# Fitting an antibody to UPF0212 protein FQU85_11945

The starting design is an antibody Fv whose heavy chain (HC) rests mainly on loops of the target, while its light chain (LC) lies along a helix. The target is UPF0212 protein FQU85_11945 from Halobacteria.

Target: MDRRVVLEAAVPVYDVDTADEAVRIAIAKTGDSLNPDLNYVDIGPATRECPNCGEPENAAFVAADEGLVALELELTVYNVERDEHAARIARSELGRHLADVPLAVLDVADA

Starting design: VH: EVQLVQSGAEVKKPGASVKVSCKASGFNITDFQIHWVRQRPGQGLEWIGWINPKSGETMFDPKFQGKARITVDASISTAYLELSRLRSDDTAVYYCSRYDTLYWGQGTLVTVSS VL: AVVMTQTPLSLPVTLGQPASISCKSSQSLDNSDGDAFLNWFQQRPGQSPKRLIYLADILDSGVPDRFSGSGSGTDFTLKISRVEAEDLGVYYCWQFAEEPYTFGQGTKLEIK

Here is the predicted structure of the unmutated complex.
Amino acid sequence: MDRRVVLEAAVPVYDVDTADEAVRIAIAKTGDSLNPDLNYVDIGPATRECPNCGEPENAAFVAADEGLVALELELTVYNVERDEHAARIARSELGRHLADVPLAVLDVADA
Amino acid sequence: EVQLVQSGAEVKKPGASVKVSCKASGFNITDFQIHWVRQRPGQGLEWIGWINPKSGETMFDPKFQGKARITVDASISTAYLELSRLRSDDTAVYYCSRYDTLYWGQGTLVTVSS
Amino acid sequence: AVVMTQTPLSLPVTLGQPASISCKSSQSLDNSDGDAFLNWFQQRPGQSPKRLIYLADILDSGVPDRFSGSGSGTDFTLKISRVEAEDLGVYYCWQFAEEPYTFGQGTKLEIK
């Protein structure tokens, strides 16, 4: 079976003034780190909602010209029997290229 | 269906060049590195190198540096392995494979003989 | 380059009996999470290689459960609990921890 795995990455960025700038830079930085090996990973800002109001939360926190951006990374893991194996594979492949970036598996679904 | 289909067998004389094709279907070729692997008669598998089809960047095992060239034409979903200055010990089956090594071409026999 | 050493190079077996293939690397293949960047392949006579196992111990979908992989660091093992005729061929370990990526020499599984 092929599995779709979604992960969250906590990506630091520097010399940024706004949350929108931080997100854009984090996406570009992450894409550069995954290239040339993992061109098939979909990269976007994490989708979060405020628990009190249900409005979308910003994926980035910016203070003192630094930011920390929550990105969602989505990829297909091919020919895997169990969700736990798909999660291991996805985490290991991404971690191979994203040194010192915390990764958490959010979801595993049939592709 | 994901498939990698390679060009047919080649017979070459020493000193010639050969270009082997590997056509991808069932996936976007720009999403994955394409790897090339050699297997000489009665011998094991040897990794040659890869290409990133989006950027064109390549990497080779040092023993193939200057011997092998890997290219891609994304418009026709095809990767190529070119071998130059062929010698009789370049006689082998050449395989292409996707980055994840799950899908392999059927192999292309290149025979180099006088 | 990381050297991959398989033993034995030739493994005669009786059908229905277990088989075990060793693969040693010249340096650790482990990542920081404890997974090892090592795959196992089967090549039947006249065919392309087929991946059996990913990350040392993850069996690909559709591979019979009589196959298993184990090991970490520098020592890895492929086991077949009961050899069937369709299992005959050559088995390769392959590391992708460090370029250039390298295969073991292969282990030929054949009938006694």

Every structure and outcome here comes from prediction, and none from measurement. Numbering is sequential along each chain, and binder residues are marked HC or LC.

HC Q33 and N52 meet the target's N35–Y40 loop, HC F32 lies against target Y40 and Y78, and HC Y99 spans loop and helix. On the helix, LC D33 pairs with target R91, and LC D35 and D57 with target R88.

## Trial 1

HC N52 contacts target N35, P36 and N39. HC Y99 rests on target D37 and L38 and hydrogen-bonds to E93 and R96. What follows from swapping HC N to Y at position 52 and Y to Q at position 99?

Result: The variant scores below the start. HC Y52 still meets target P36 and N39, but HC Q99 bonds only to the target's D37 backbone. Losing the helix contacts may matter, though neither swap is isolated.

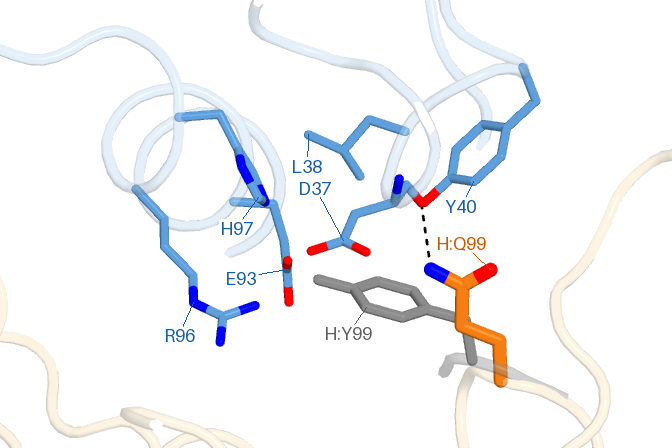
HC Y to Q at position 99, with the old side chain gray, the new one orange, and target residues including D37, E93 and R96 blue. Here and below, any dashes link polar atoms that lie close in one sampled model; a bond that most other predictions lack is treated as absent in the text.

## Trial 2

HC T30 makes a backbone hydrogen bond to target N39, which HC N52 also bonds. How does the start fare with HC T to D at position 30 and N to L at position 52?

Result: It scores about level, and the start is retained. HC D30 has no lasting contact, and HC L52 only rests on target P36. The lost hydrogen bonds leave the tie unexplained.

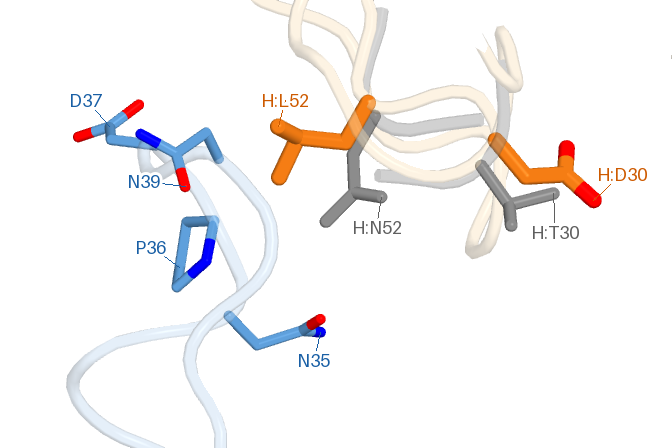
HC T to D at position 30 and N to L at position 52, beside target N35, P36 and N39.

## Trial 3

HC Y99 lies between target D37 and E93, and LC I58 sits against target H85, R88 and I89. What about HC Y to D at position 99 with LC I to H at position 58?

Result: The pair scores far below the start, with no reliable predicted placement. An aspartate between target acids may be repelled, and histidine may fit the isoleucine's patch poorly.

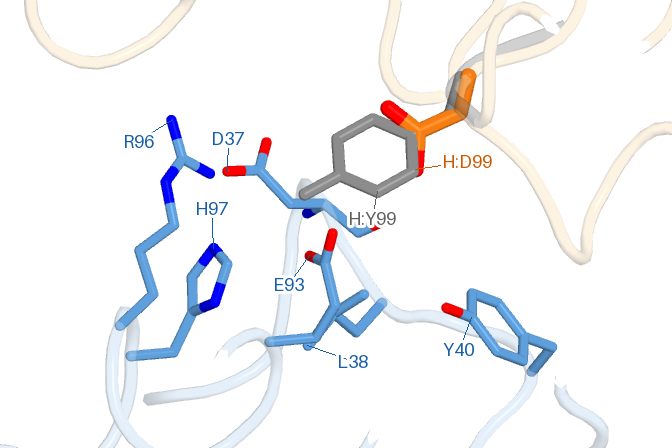
HC Y to D at position 99, overlaid on the earlier pose near target D37, E93 and R96.

## Trial 4

LC D35 and D57 form salt bridges with target R88, and LC D35 also bonds to target S92. What happens with LC D to N at position 35 and D to H at position 57?

Result: This scores far below the start, and its placement is uncertain. Removing the negative charges around target R88 is the likely cause.

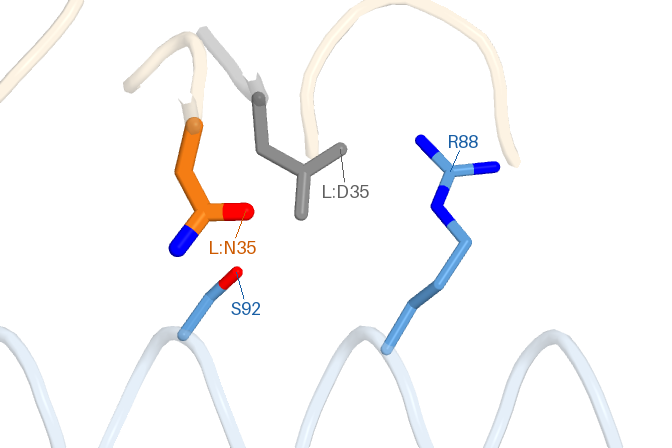
LC D to N at position 35, overlaid on the earlier pose beside target R88 and S92.

## Trial 5

HC Q33 touches target P36 and hydrogen-bonds to D37, while LC F96 bonds through its backbone to target R96. How do HC Q to R at position 33 and LC F to Y at position 96 fare?

Result: They score above the start and are carried forward. HC R33 forms a salt bridge with target D37 and bonds to the P36 backbone. LC Y96 adds a hydrogen bond to target E93 and packing against R96. Either may help by giving a target acid a suitable partner.

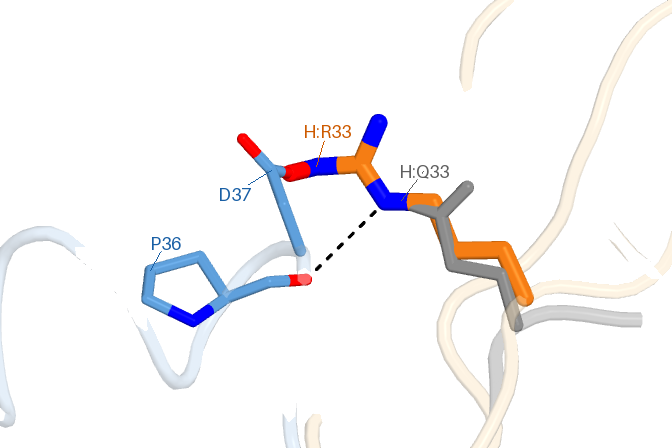
HC Q to R at position 33, with target P36 and D37.

## Trial 6

LC D33 pairs with target R91, LC D35 engages target R88 and S92, and LC Y101 grazes target R96. What comes of LC D to E at position 33, D to G at position 35 and Y to H at position 101?

Result: The variant scores far below the best design so far. LC E33 keeps its salt bridge, but LC G35 and H101 make no stable contact. The missing aspartate at LC 35 is the leading suspect.

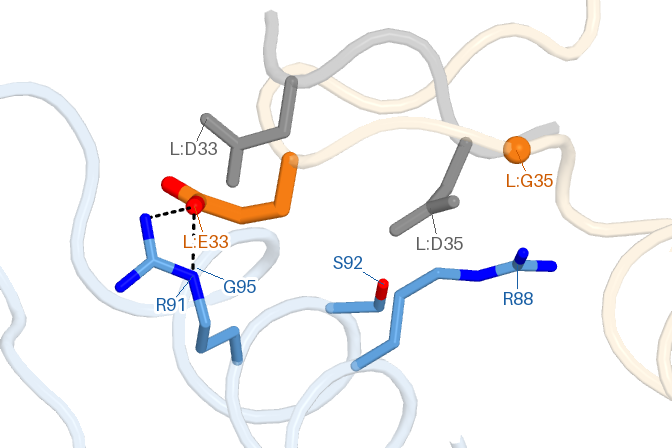
LC D to E at position 33 and D to G at position 35, near target R88, R91 and S92.

## Trial 7

HC F32 nestles against target Y40 and Y78. What does HC F to D at position 32 do alone?

Result: It scores far below the best design so far, and no dependable complex emerges. A small charged side chain probably cannot replace the ring's packing against tyrosines.

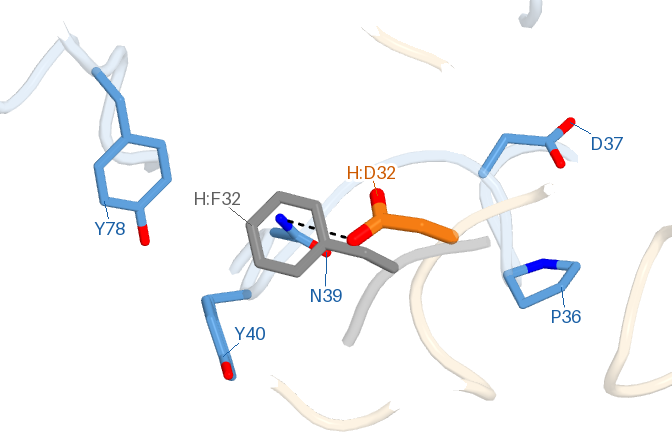
HC F to D at position 32, near target D37, Y40 and Y78.

## Trial 8

HC R98 brushes target Y78, LC I58 covers target H85, R88 and I89, and LC Y101 grazes target R96. What about HC R to H at position 98, with LC I to M at position 58 and Y to I at position 101?

Result: Together they score far below the best design so far, without a trustworthy placement. Helix packing or support for the binder's own loops may suffer, but the contacts cannot say which.

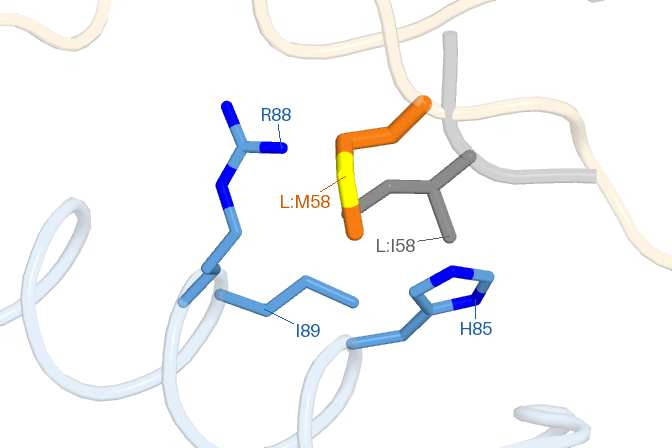
LC I to M at position 58, with target H85, R88 and I89.

## Trial 9

LC D35 holds target R88 and S92. What is the effect of LC D to P at position 35?

Result: The design scores far below the best design so far and cannot be placed with confidence. Proline removes the charge and may distort the loop. Every replacement tried here accompanies a large drop, suggesting that the aspartate matters.

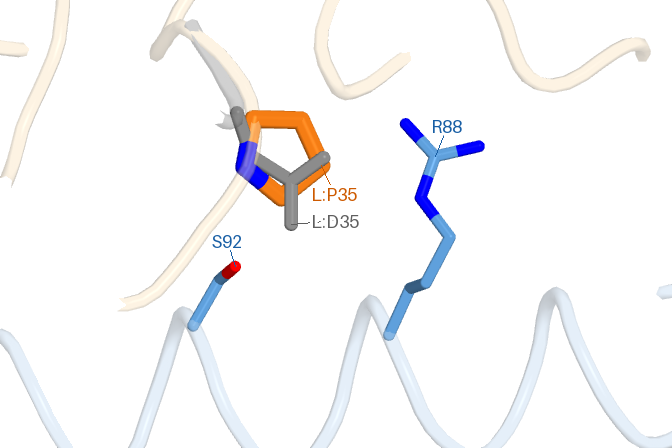
LC D to P at position 35, overlaid on the earlier pose beside target R88 and S92.

## Trial 10

HC N52 now touches target P36 and hydrogen-bonds to its backbone and to target N39. How does HC N to L at position 52 fare alone?

Result: It scores below the best design so far. Leucine keeps the packing, but its side chain cannot hydrogen-bond. Given the tie in trial 2, that cost seems to depend on the surrounding residues.

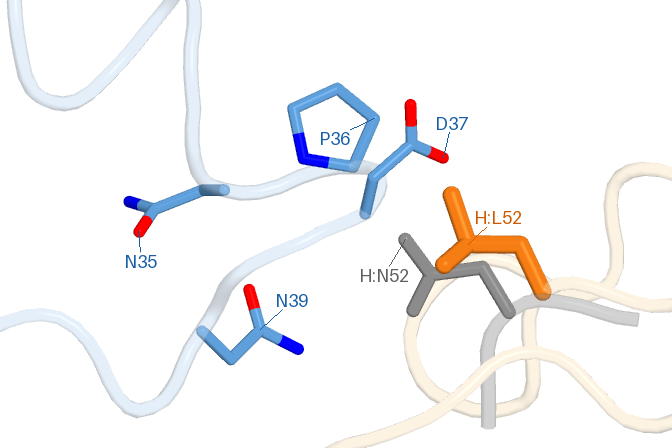
HC N to L at position 52, with target N35, P36 and N39.

## Trial 11

LC Y54, a framework residue, leans on target I89 and hydrogen-bonds to E93. What follows from LC Y to F at position 54?

Result: Phenylalanine scores below the best design so far. It still meets target I89, so the hydroxyl's lost bond to target E93 probably explains the drop.

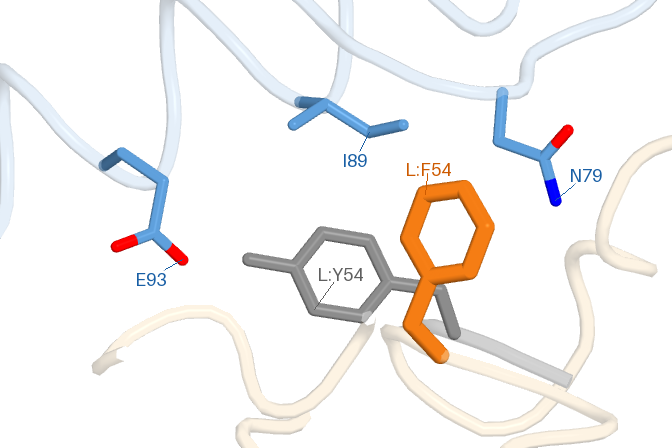
LC Y to F at position 54, with target I89 and E93.

## Trial 12

HC F32 lies against target Y40 and Y78, while LC D30 has no regular target partner. What happens with HC F to E at position 32 and LC D to S at position 30?

Result: The pair scores far below the best design so far. HC E32 only skims target Y40, LC S30 stays unengaged, and LC N31 loses its bond to target S92. As in trial 7, aromatic packing seems to be lost without compensation.

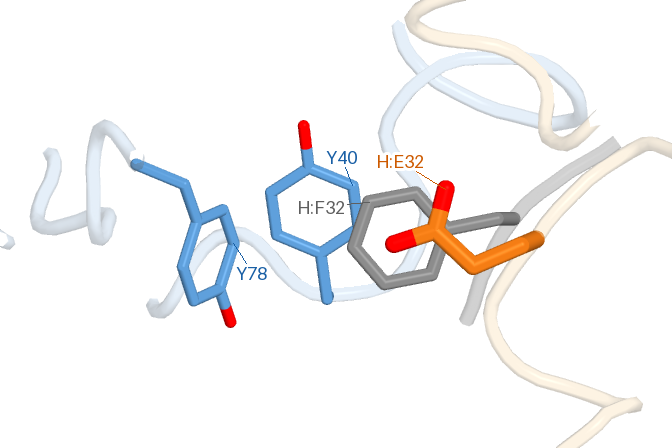
HC F to E at position 32, with target Y40 and Y78.

## Trial 13

Neither HC S55 nor LC E98 consistently touches the target. What comes of HC S to R at position 55 and LC E to T at position 98?

Result: This scores above the best design so far, and both swaps are kept. HC R55 reaches target P36, while LC T98 remains unengaged. The added packing may help, as may a more positive binder facing target D37 and E93.

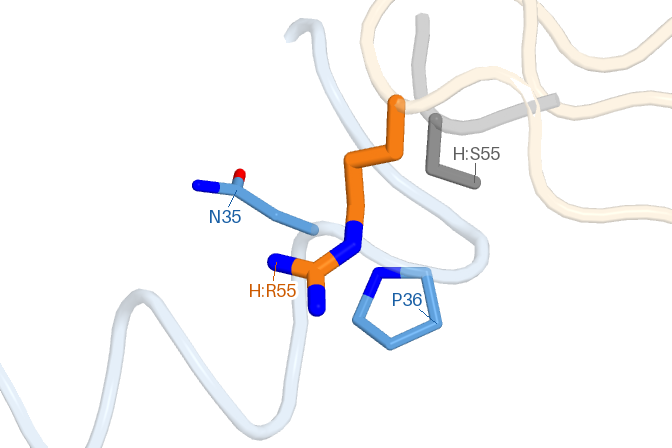
HC S to R at position 55, with target N35 and P36.

## Trial 14

HC N28 has no lasting target contact, and HC Y99 now hydrogen-bonds to target R96. How do HC N to D at position 28 and Y to V at position 99 fare?

Result: They score below the best design so far. Neither new residue engages the target, and LC Y96 stops packing against target R96. A looser fit around that arginine is a plausible cause.

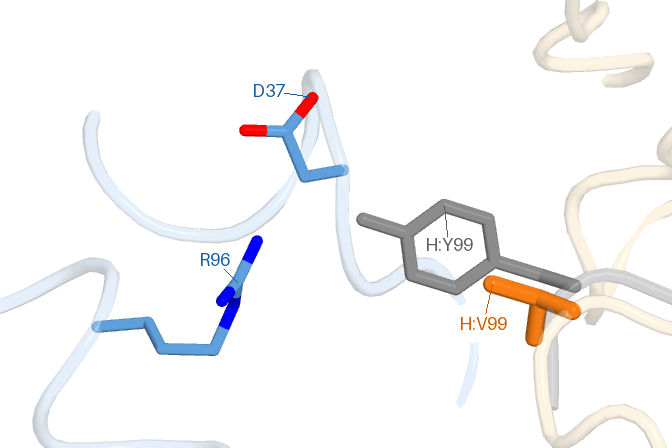
HC Y to V at position 99, with target D37 and R96.

## Trial 15

HC F32 meets target Y40 and Y78, HC Y99 bonds to target R96, and HC D100 brushes target Y78. What about HC F to D at position 32, Y to V at position 99 and D to K at position 100?

Result: The combination scores above the best design so far and replaces it. HC K100 forms salt bridges with target D37 and E93, despite the like charge of target R96 nearby. HC K100 and D32 touch target L38, and HC V99 meets target Y78. Since the other swaps appeared in losing designs, lysine plausibly makes this arrangement work, though it is never tested alone.

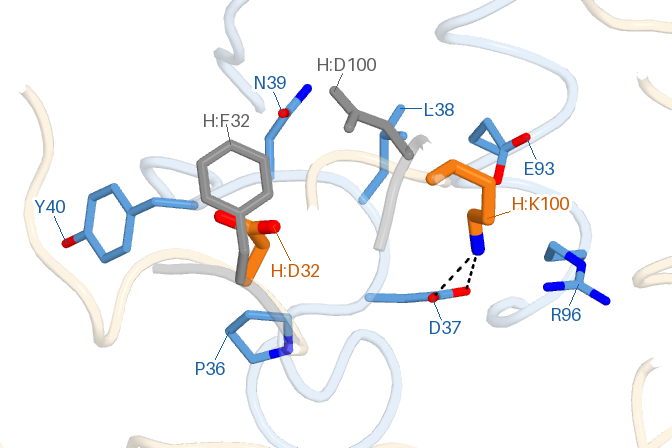
HC F to D at position 32 and D to K at position 100, near target D37, L38 and E93.

## Trial 16

HC D32 rests against target L38. What does HC D to S at position 32 do?

Result: Serine scores above the best design so far and is kept. It only lightly touches target P36 through N39, while HC V99 gains packing on target L38. A small neutral residue probably suits this spot better than an acid close to target D37.

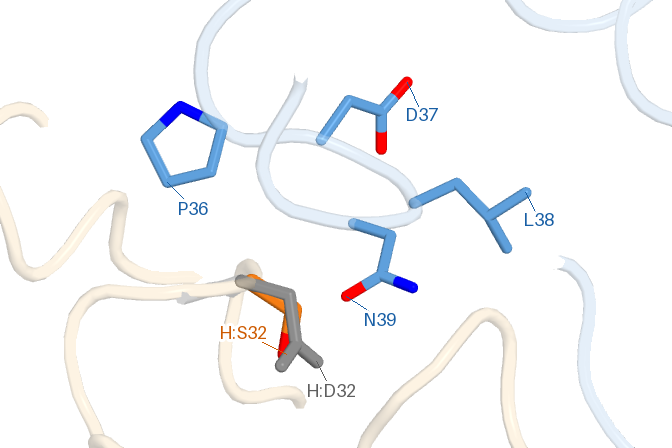
HC D to S at position 32, with target P36, D37, L38 and N39.

## What this target wants from a binder

The design from trial 16 is the overall best and scores far above the start, with a confidently predicted interface. It carries HC S32, R33, R55, V99 and K100, plus LC Y96 and T98.

Final design: VH: EVQLVQSGAEVKKPGASVKVSCKASGFNITDSRIHWVRQRPGQGLEWIGWINPKRGETMFDPKFQGKARITVDASISTAYLELSRLRSDDTAVYYCSRVKTLYWGQGTLVTVSS VL: AVVMTQTPLSLPVTLGQPASISCKSSQSLDNSDGDAFLNWFQQRPGQSPKRLIYLADILDSGVPDRFSGSGSGTDFTLKISRVEAEDLGVYYCWQYATEPYTFGQGTKLEIK

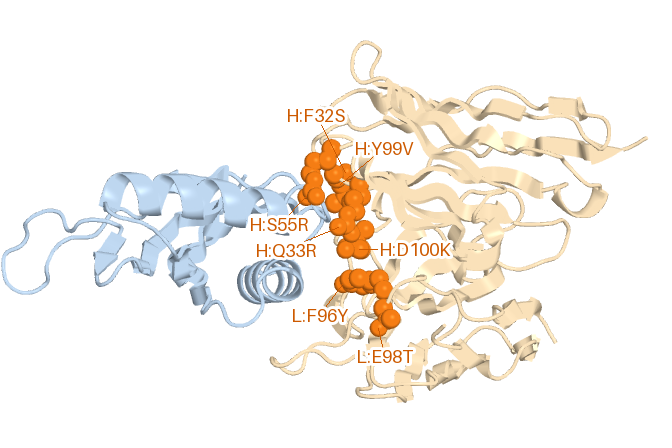
The final complex, with the target pale blue, the binder pale orange and side chains that differ from the start as orange spheres.

The predictions favor matching charges region by region. Target R88 and R91 take acids at LC 33, 35 and 57, with the clearest evidence for LC D35. Target D37 and E93 take the positive HC R33 and K100, and target E93 also accepts bonds from the hydroxyls of LC Y54 and Y96. Of these partners for the target's acids, only LC Y54 is tested alone.

Nonpolar side chains complete the modelled interface: LC L55 and I58 against target I89, and HC V99 and L102 against target Y78. Along the target's N35 loop, the predictions lean toward a hydrogen-bonding asparagine at HC 52.

They disfavor stripping the acids that face target R88, removing the LC Y54 hydroxyl, or putting an acid at HC 32 without changes nearby. HC 32, 99 and 100 appear to work as a set: aromatic rings at HC 32 and 99 are favored while HC 100 is aspartate, but serine, valine and lysine together score higher still.